Side-chain edits in a minibinder against a Streptomyces WXG100 protein

The site on this WXG100 family type VII secretion target from Streptomyces mixes exposed aromatic rings with hydroxyl, amide and charged groups. A binder faces the problem of covering the rings without stranding their polar neighbours away from water. All structures and binding outcomes here are computed predictions, and none comes from an assay.

Target sequence: MAHTIDELVELQRAADAAQAELQRVQKAFGRPTEGRWAAEQHTEWETAFRAWSDLSRQVQLAITEHAESEGTSRGELEAEVQRRARQPEQDGPGGE

Starting binder, 87 residues: SPEELAKATLERAIRLAIRQAKDFAGDPDLALKWLDQFRQAVEDAVDLLSDEDAERFKAGYRDAVRAVKGGVSLEEALIDLLREFRQ

Here is the predicted structure of the unmutated complex.
């Protein structure tokens, strides 16, 4: 079942949040050049990476499916979805 | 050891990527895009590796990019990366 554009934007926001969490985990535990991660830090990183990998796959496939079903440009759809995902969520249905 | 833990972490990340990769079959441009995102996602973990293991990962990654550009599926390219990385 194809996603609506609003659903694509929601998925993109989830993927962006997962990427931000991955970056947060890496920053919270320090840079590799100053030391090593403890075992708990490796586990937390793996959890964040798993979430990111699953969400990034889901959003990419959903965008592709929507563009194919509508006969529209995947690249243009992806850019629009990413642009809207970066906006604050004050807009309701029919937001710009 | 720290290096062994870092290597195990990266191996598990590659295995997770392999599980995701079959859904990109038949679209090499999308596969390459996701492969670049994968590289960016793991770059700090790669920095935890010994110099030898980091170079092995980077060489295997370059081979994976070349393979996908040559028509190999993303899944098979990542399986080859894992094989090379573990050696």
């Amino acid at each position: 079942m194809a996603h609506t554009i609003d659903e694509l934007v929601e998925l993109q926001r989830a993927a962006d949040a997962a990427q931000a969490e991955l970056q947060r985990v890496q920053k919270a535990f320090g840079r590799p050049t100053e030391g090593r991660w403890a075992a708990e830090q490796h586990t937390e990183w793996e959890t964040a990476f798993r979430a990111w990998s699953d969400l990034s796959r889901q959003v990419q496939l959903a965008i592709t499916e929507h563009a194919e079903s509508e006969g529209t440009s995947r690249g243009e759809l992806e850019a629009e979805v990413q642009r809207r995902a970066r906006q604050p969520e004050q807009d309701g249905p029919g937001g710009e | 050891s720290p290096e062994e833990l870092a290597k195990a972490t990266l191996e598990r990340a590659i295995r997770l990527a392999i599980r995701q990769a079959k859904d990109f079959a038949g679209d090499p441009d999308l596969a390459l895009k996701w492969l670049d995102q994968f590289r960016q996602a793991v770059e700090d973990a790669v920095d935890l590796l010994s110099d030898e293991d980091a170079e092995r990962f980077k060489a295997g990654y370059r081979d994976a990019v070349r393979a996908v550009k040559g028509g190999v599926s993303l899944e098979e390219a990542l399986i080859d990366l894992l094989r090379e990385f573990r050696q």

The binder meets the target with its first two helices. Each step applies edits to the parent, the best design so far, and is ranked against it. Edits always refer to binder residues.

Step 1. F38D/L48I ranks worse. In helix 2, F38 lies against target F49, whereas the aspartate only grazes target F49 and W52. I48 keeps the leucine's contacts with target P32 and W37. Replacing a ring with a charge beside aromatic residues is the likelier cost, though the edits are not separated.

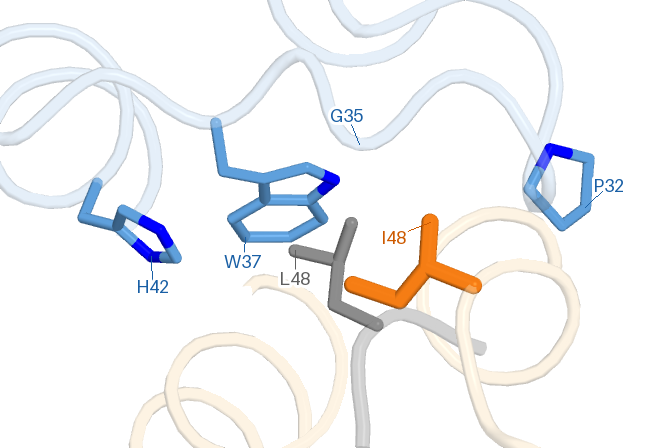
L48I near target P32, G35, W37 and H42, with the old side chain gray, the new one orange and target residues blue. Here and below, any dashes link polar atoms that lie close in one sampled model; the text counts only contacts that most of the models share.

Step 2. L5S/K33N/W34Y ranks far worse, and the prediction finds no reliable binding arrangement. In the parent, L5 of helix 1 touches target A39 and H42, K33 forms a salt bridge with target E78, and W34 covers target W52, S53 and S56, hydrogen-bonding to the last. Nonpolar surface, a charge and a large ring change together, so blame cannot be assigned.

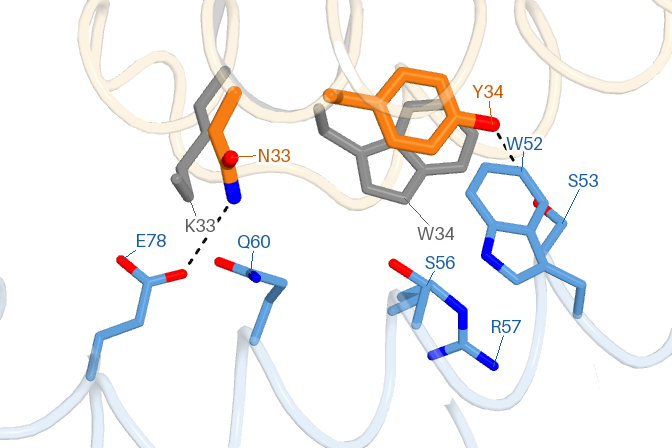
W34Y and K33N with target W52, S53, S56 and E78.

Step 3. A13K alone ranks far worse, again leaving the binder's placement uncertain. The alanine's methyl group, on helix 1, sits against target W45 and F49. A long, charged lysine probably finds neither room nor a polar partner between those rings.

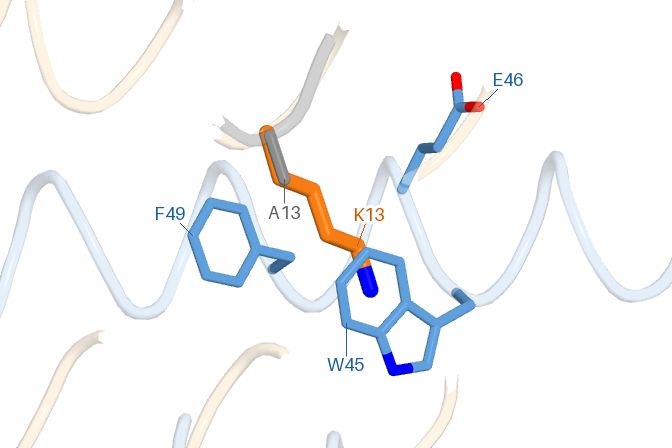
A13K, laid onto the parent's pose, with target W45, E46 and F49.

Step 4. With L5Y, the design ranks worse. The tyrosine still meets target H42 but gives up the leucine's contact with target A39, and nearby binder T9 loses its hydrogen bond and packing with target E46. The rigid ring may seat this end of helix 1 less well.

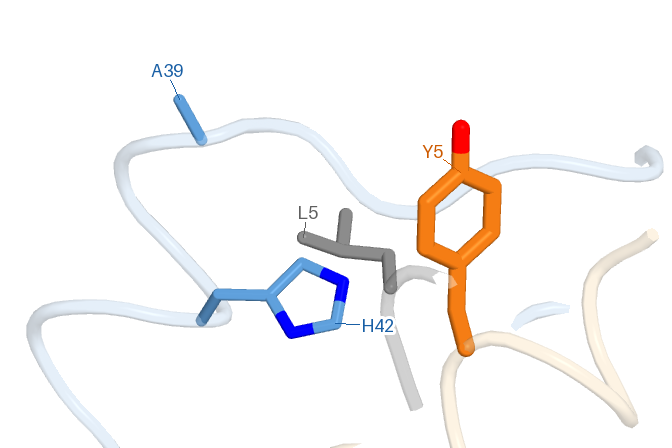
L5Y beside target A39 and H42.

Step 5. K33E/W34F ranks far worse and yields no trustworthy complex. The glutamate puts a negative charge where lysine paired with target E78, and phenylalanine cannot donate the indole's hydrogen bond to target S56. Charge repulsion is a plausible cause, but as in step 2, both positions change at once.

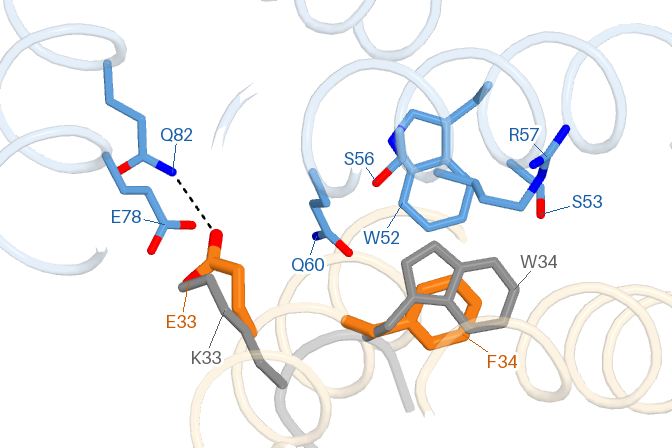
W34F and K33E with target W52, S53, S56 and E78.

Step 6. P2A/A41L/D44F also ranks far worse, with no dependable pose. The parent sets P2 against target R36, A41 against target F49 and W52, and D44 against target Q26. Enlarging two residues a turn apart on helix 2 could crowd the interface, though no new contacts are available to confirm this.

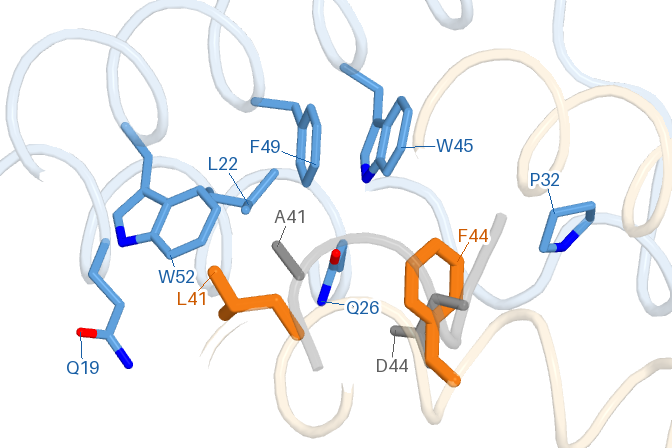
A41L and D44F among target L22, Q26, W45, F49 and W52.

Step 7. L48V ranks about the same, so the leucine stays. The valine leaves target P32 but keeps W37 and touches G35 and R36 in the same target loop. This flexible-looking edge seems able to settle around either aliphatic side chain.

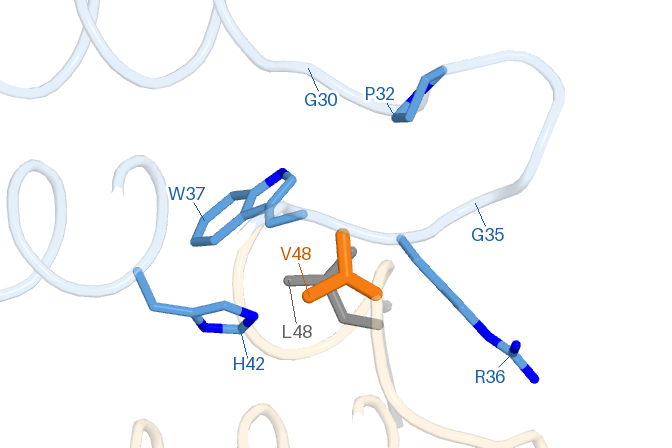
L48V beside target P32, G35, R36 and W37.

Step 8. L5S/A41L/D44E ranks far worse, and the binder cannot be placed with confidence. Serine offers less surface to target A39 and H42, leucine adds bulk by target F49 and W52, and glutamate lengthens the acid near target Q26. L5S recurs from step 2 and A41L from step 6, but neither is tested alone.

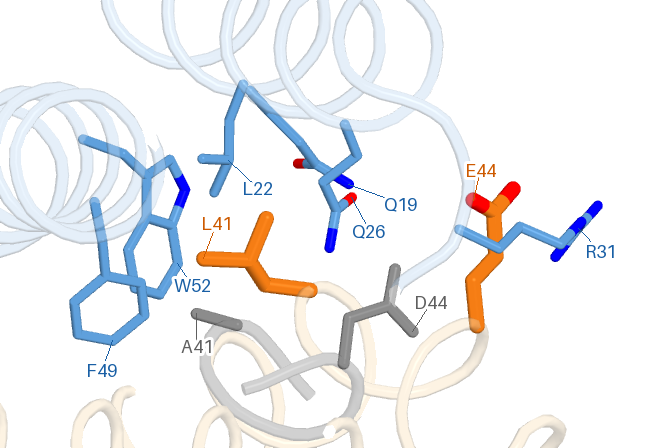
A41L and D44E with target L22, Q26, F49 and W52.

Step 9. For P2F/A6T/R12H, all in helix 1, the ranking is worse. F2 loses the proline's contact with target R36, and T6, like the alanine, only brushes target H42. H12 still touches target E46 but lacks the arginine's salt bridge. Either loss could contribute.

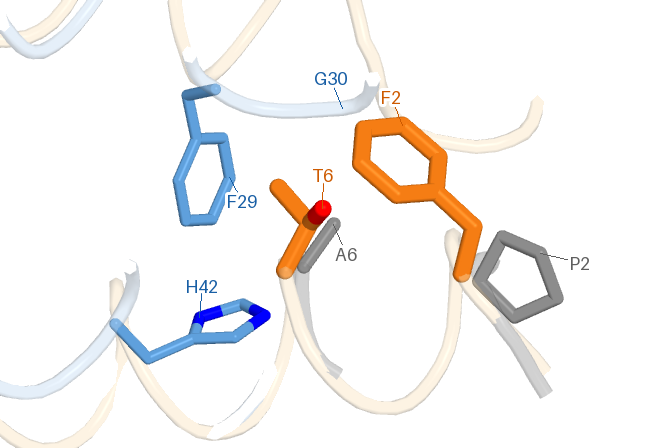
P2F and A6T, with the old binder laid onto the new pose, shown with target F29, G30 and H42.

Step 10. D44V/A45V/A59S ranks better and becomes the parent. V44 keeps the aspartate's contact with target Q26 and adds W37 and W45, while V45 reaches both target tryptophans where alanine met only W45. Position 59, in helix 3, stays off the interface. Fuller nonpolar cover of the two indoles probably explains the gain, although no single edit can be credited. Binder W34 loses its hydrogen bond to target S56 meanwhile.

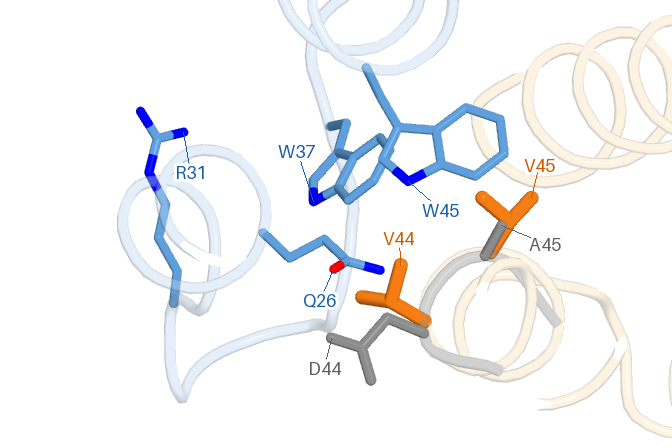
D44V and A45V with target Q26, W37 and W45.

Step 11. L16Q/A41L leaves the ranking about level and is not kept. Q16 retains the leucine's contacts with target F49 and R50 and adds a hydrogen bond to target S53. L41 trades target F49 for L22, keeping its contact with W52 and its backbone hydrogen bond to target Q26. Leucine evidently fits in this parent, so its bulk alone is an inadequate explanation for steps 6 and 8.

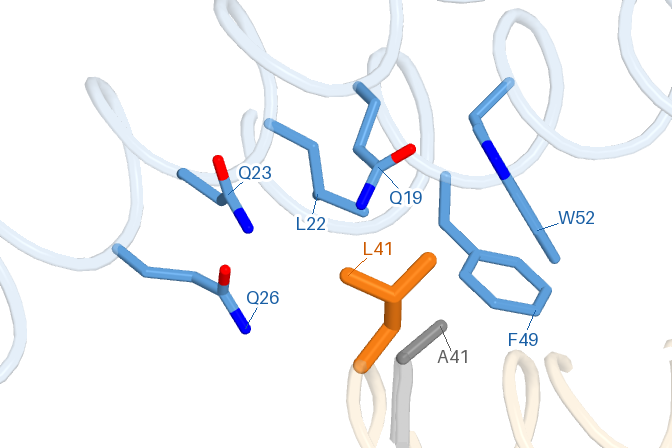
A41L with target L22, Q26, F49 and W52.

Step 12. A17Q/A41Q ranks better, and both edits carry forward. A17 in helix 1 has no lasting contact, but the glutamine reaches target S53 with a hydrogen bond. Q41 adds target L22 while holding both F49 and W52, and the backbone bond to target Q26 persists. An unbranched chain may suit the space beside these rings, but the gain could come from either glutamine.

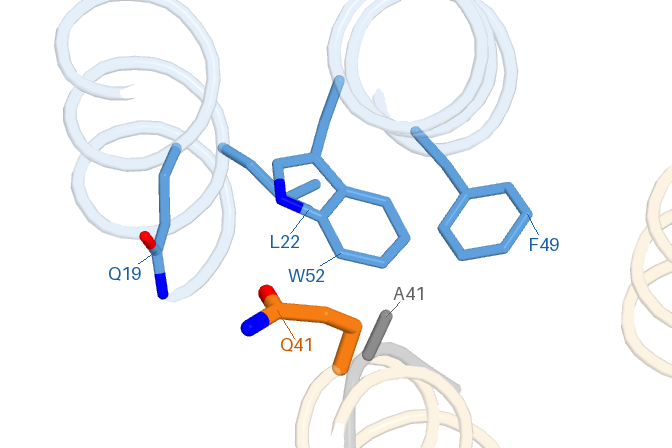
A41Q among target Q19, L22, F49 and W52.

Step 13. A6N/R12F/W34Q ranks about the same, and the parent stands. N6 gains hydrogen bonds to target H42 and the backbone of target G35. F12 exchanges the salt bridge for packing against target E46 and R50. Q34 merely skims target S56 and Q60, whereas the tryptophan rests on target S53, S56 and R57. Gains and losses may cancel, but neither the salt bridge nor the indole appears indispensable.

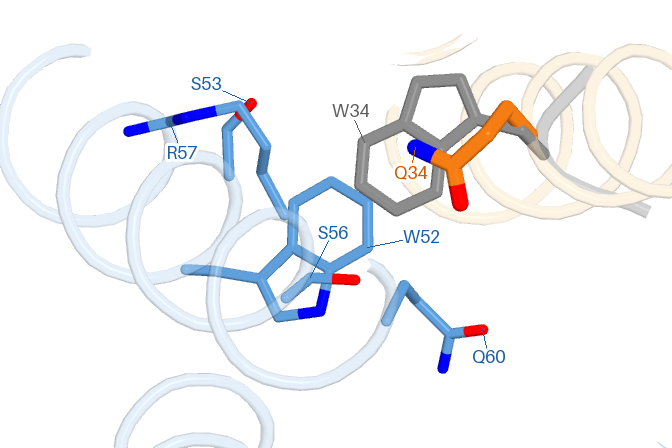
W34Q with target S53, S56, R57 and Q60.

Step 14. A6S/R19H/L48I makes little difference to the ranking and is set aside. Position 6 still only grazes target H42, and position 19 remains out of steady contact. I48 keeps target G35 and W37 while releasing R36. This tolerance of isoleucine points further toward F38D as the liability in step 1.

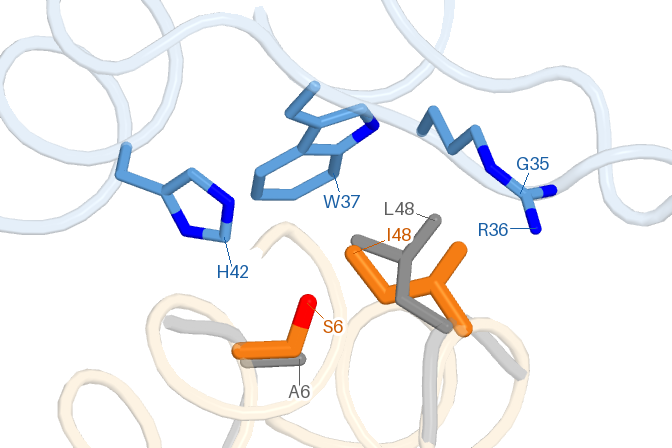
L48I and A6S with target G35, R36, W37 and H42.

Step 15. W34R ranks better and gives a new parent. Where the indole leans on target S53, S56 and R57, arginine hydrogen-bonds to both serines and to the backbone of S53. Binder L16 also comes into contact with that serine. The edit stands alone, so the gain is its own, probably because a long chain bearing several donors satisfies polar groups that glutamine scarcely reaches and an aromatic ring mostly just covers.

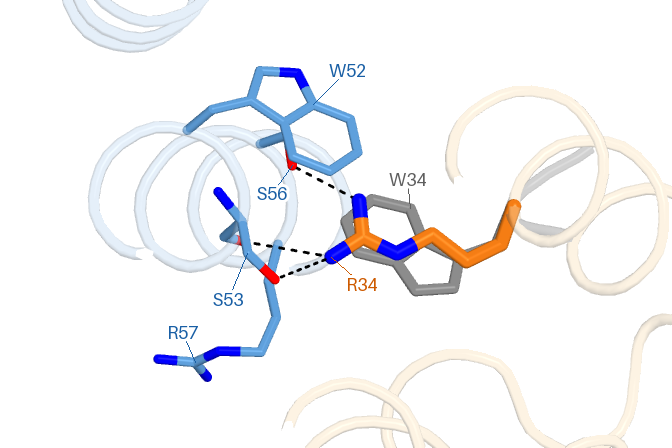
W34R with target W52, S53, S56 and R57.

Step 16. R34N/Q41M ranks worse and is dropped. The short asparagine makes no stable contact, forfeiting the arginine's hydrogen bonds, and binder L16 parts from target S53. M41 reproduces the glutamine's contacts with target L22, Q26, F49 and W52, which suggests that the cost lies at position 34.

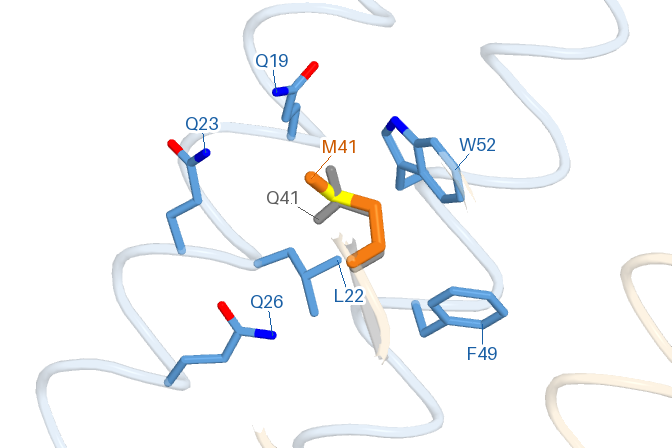
Q41M with target L22, Q26, F49 and W52.

The best design overall is that of step 15, carrying A17Q/W34R/A41Q/D44V/A45V/A59S. It ranks far better than the start, and its interface is predicted with confidence.

Final binder: SPEELAKATLERAIRLQIRQAKDFAGDPDLALKRLDQFRQQVEVVVDLLSDEDAERFKSGYRDAVRAVKGGVSLEEALIDLLREFRQ

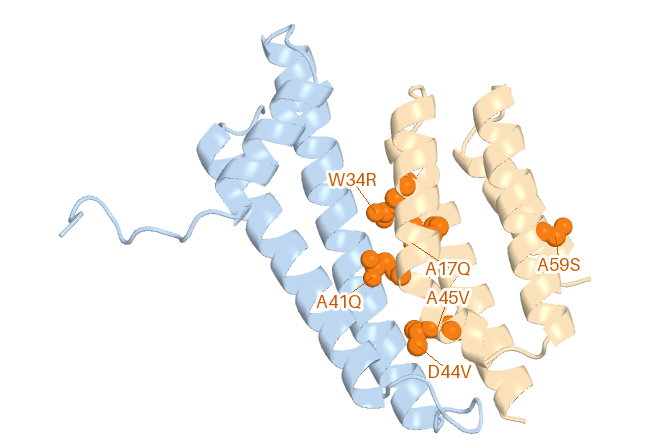
The whole final complex, with the target pale blue, the binder pale orange and side chains that differ from the start as orange spheres.

The predictions favor a close, uncharged cover for target W37, W45, F49 and W52: a small residue at binder position 13, an aromatic at 38, valines at 42, 44 and 45, and a glutamine at 41 that also reaches target L22. Leucine is preferred to tyrosine at binder position 5, while position 48 accepts leucine, isoleucine or valine.

Around target S53 and S56, they favor long hydrogen-bonding side chains, most clearly binder R34, accompanied by Q17 and Q20. Binder R12, D23 and K33 pair with target E46, R57 and E78, respectively, although R12 appears replaceable and none is tested alone. The clearest thing to avoid is a large charged residue at binder position 13. Less firmly, the predictions disfavor an acid at 38, loss of the positive charge at 33, serine at 5, and a side chain at 34 too short to reach the target's serines.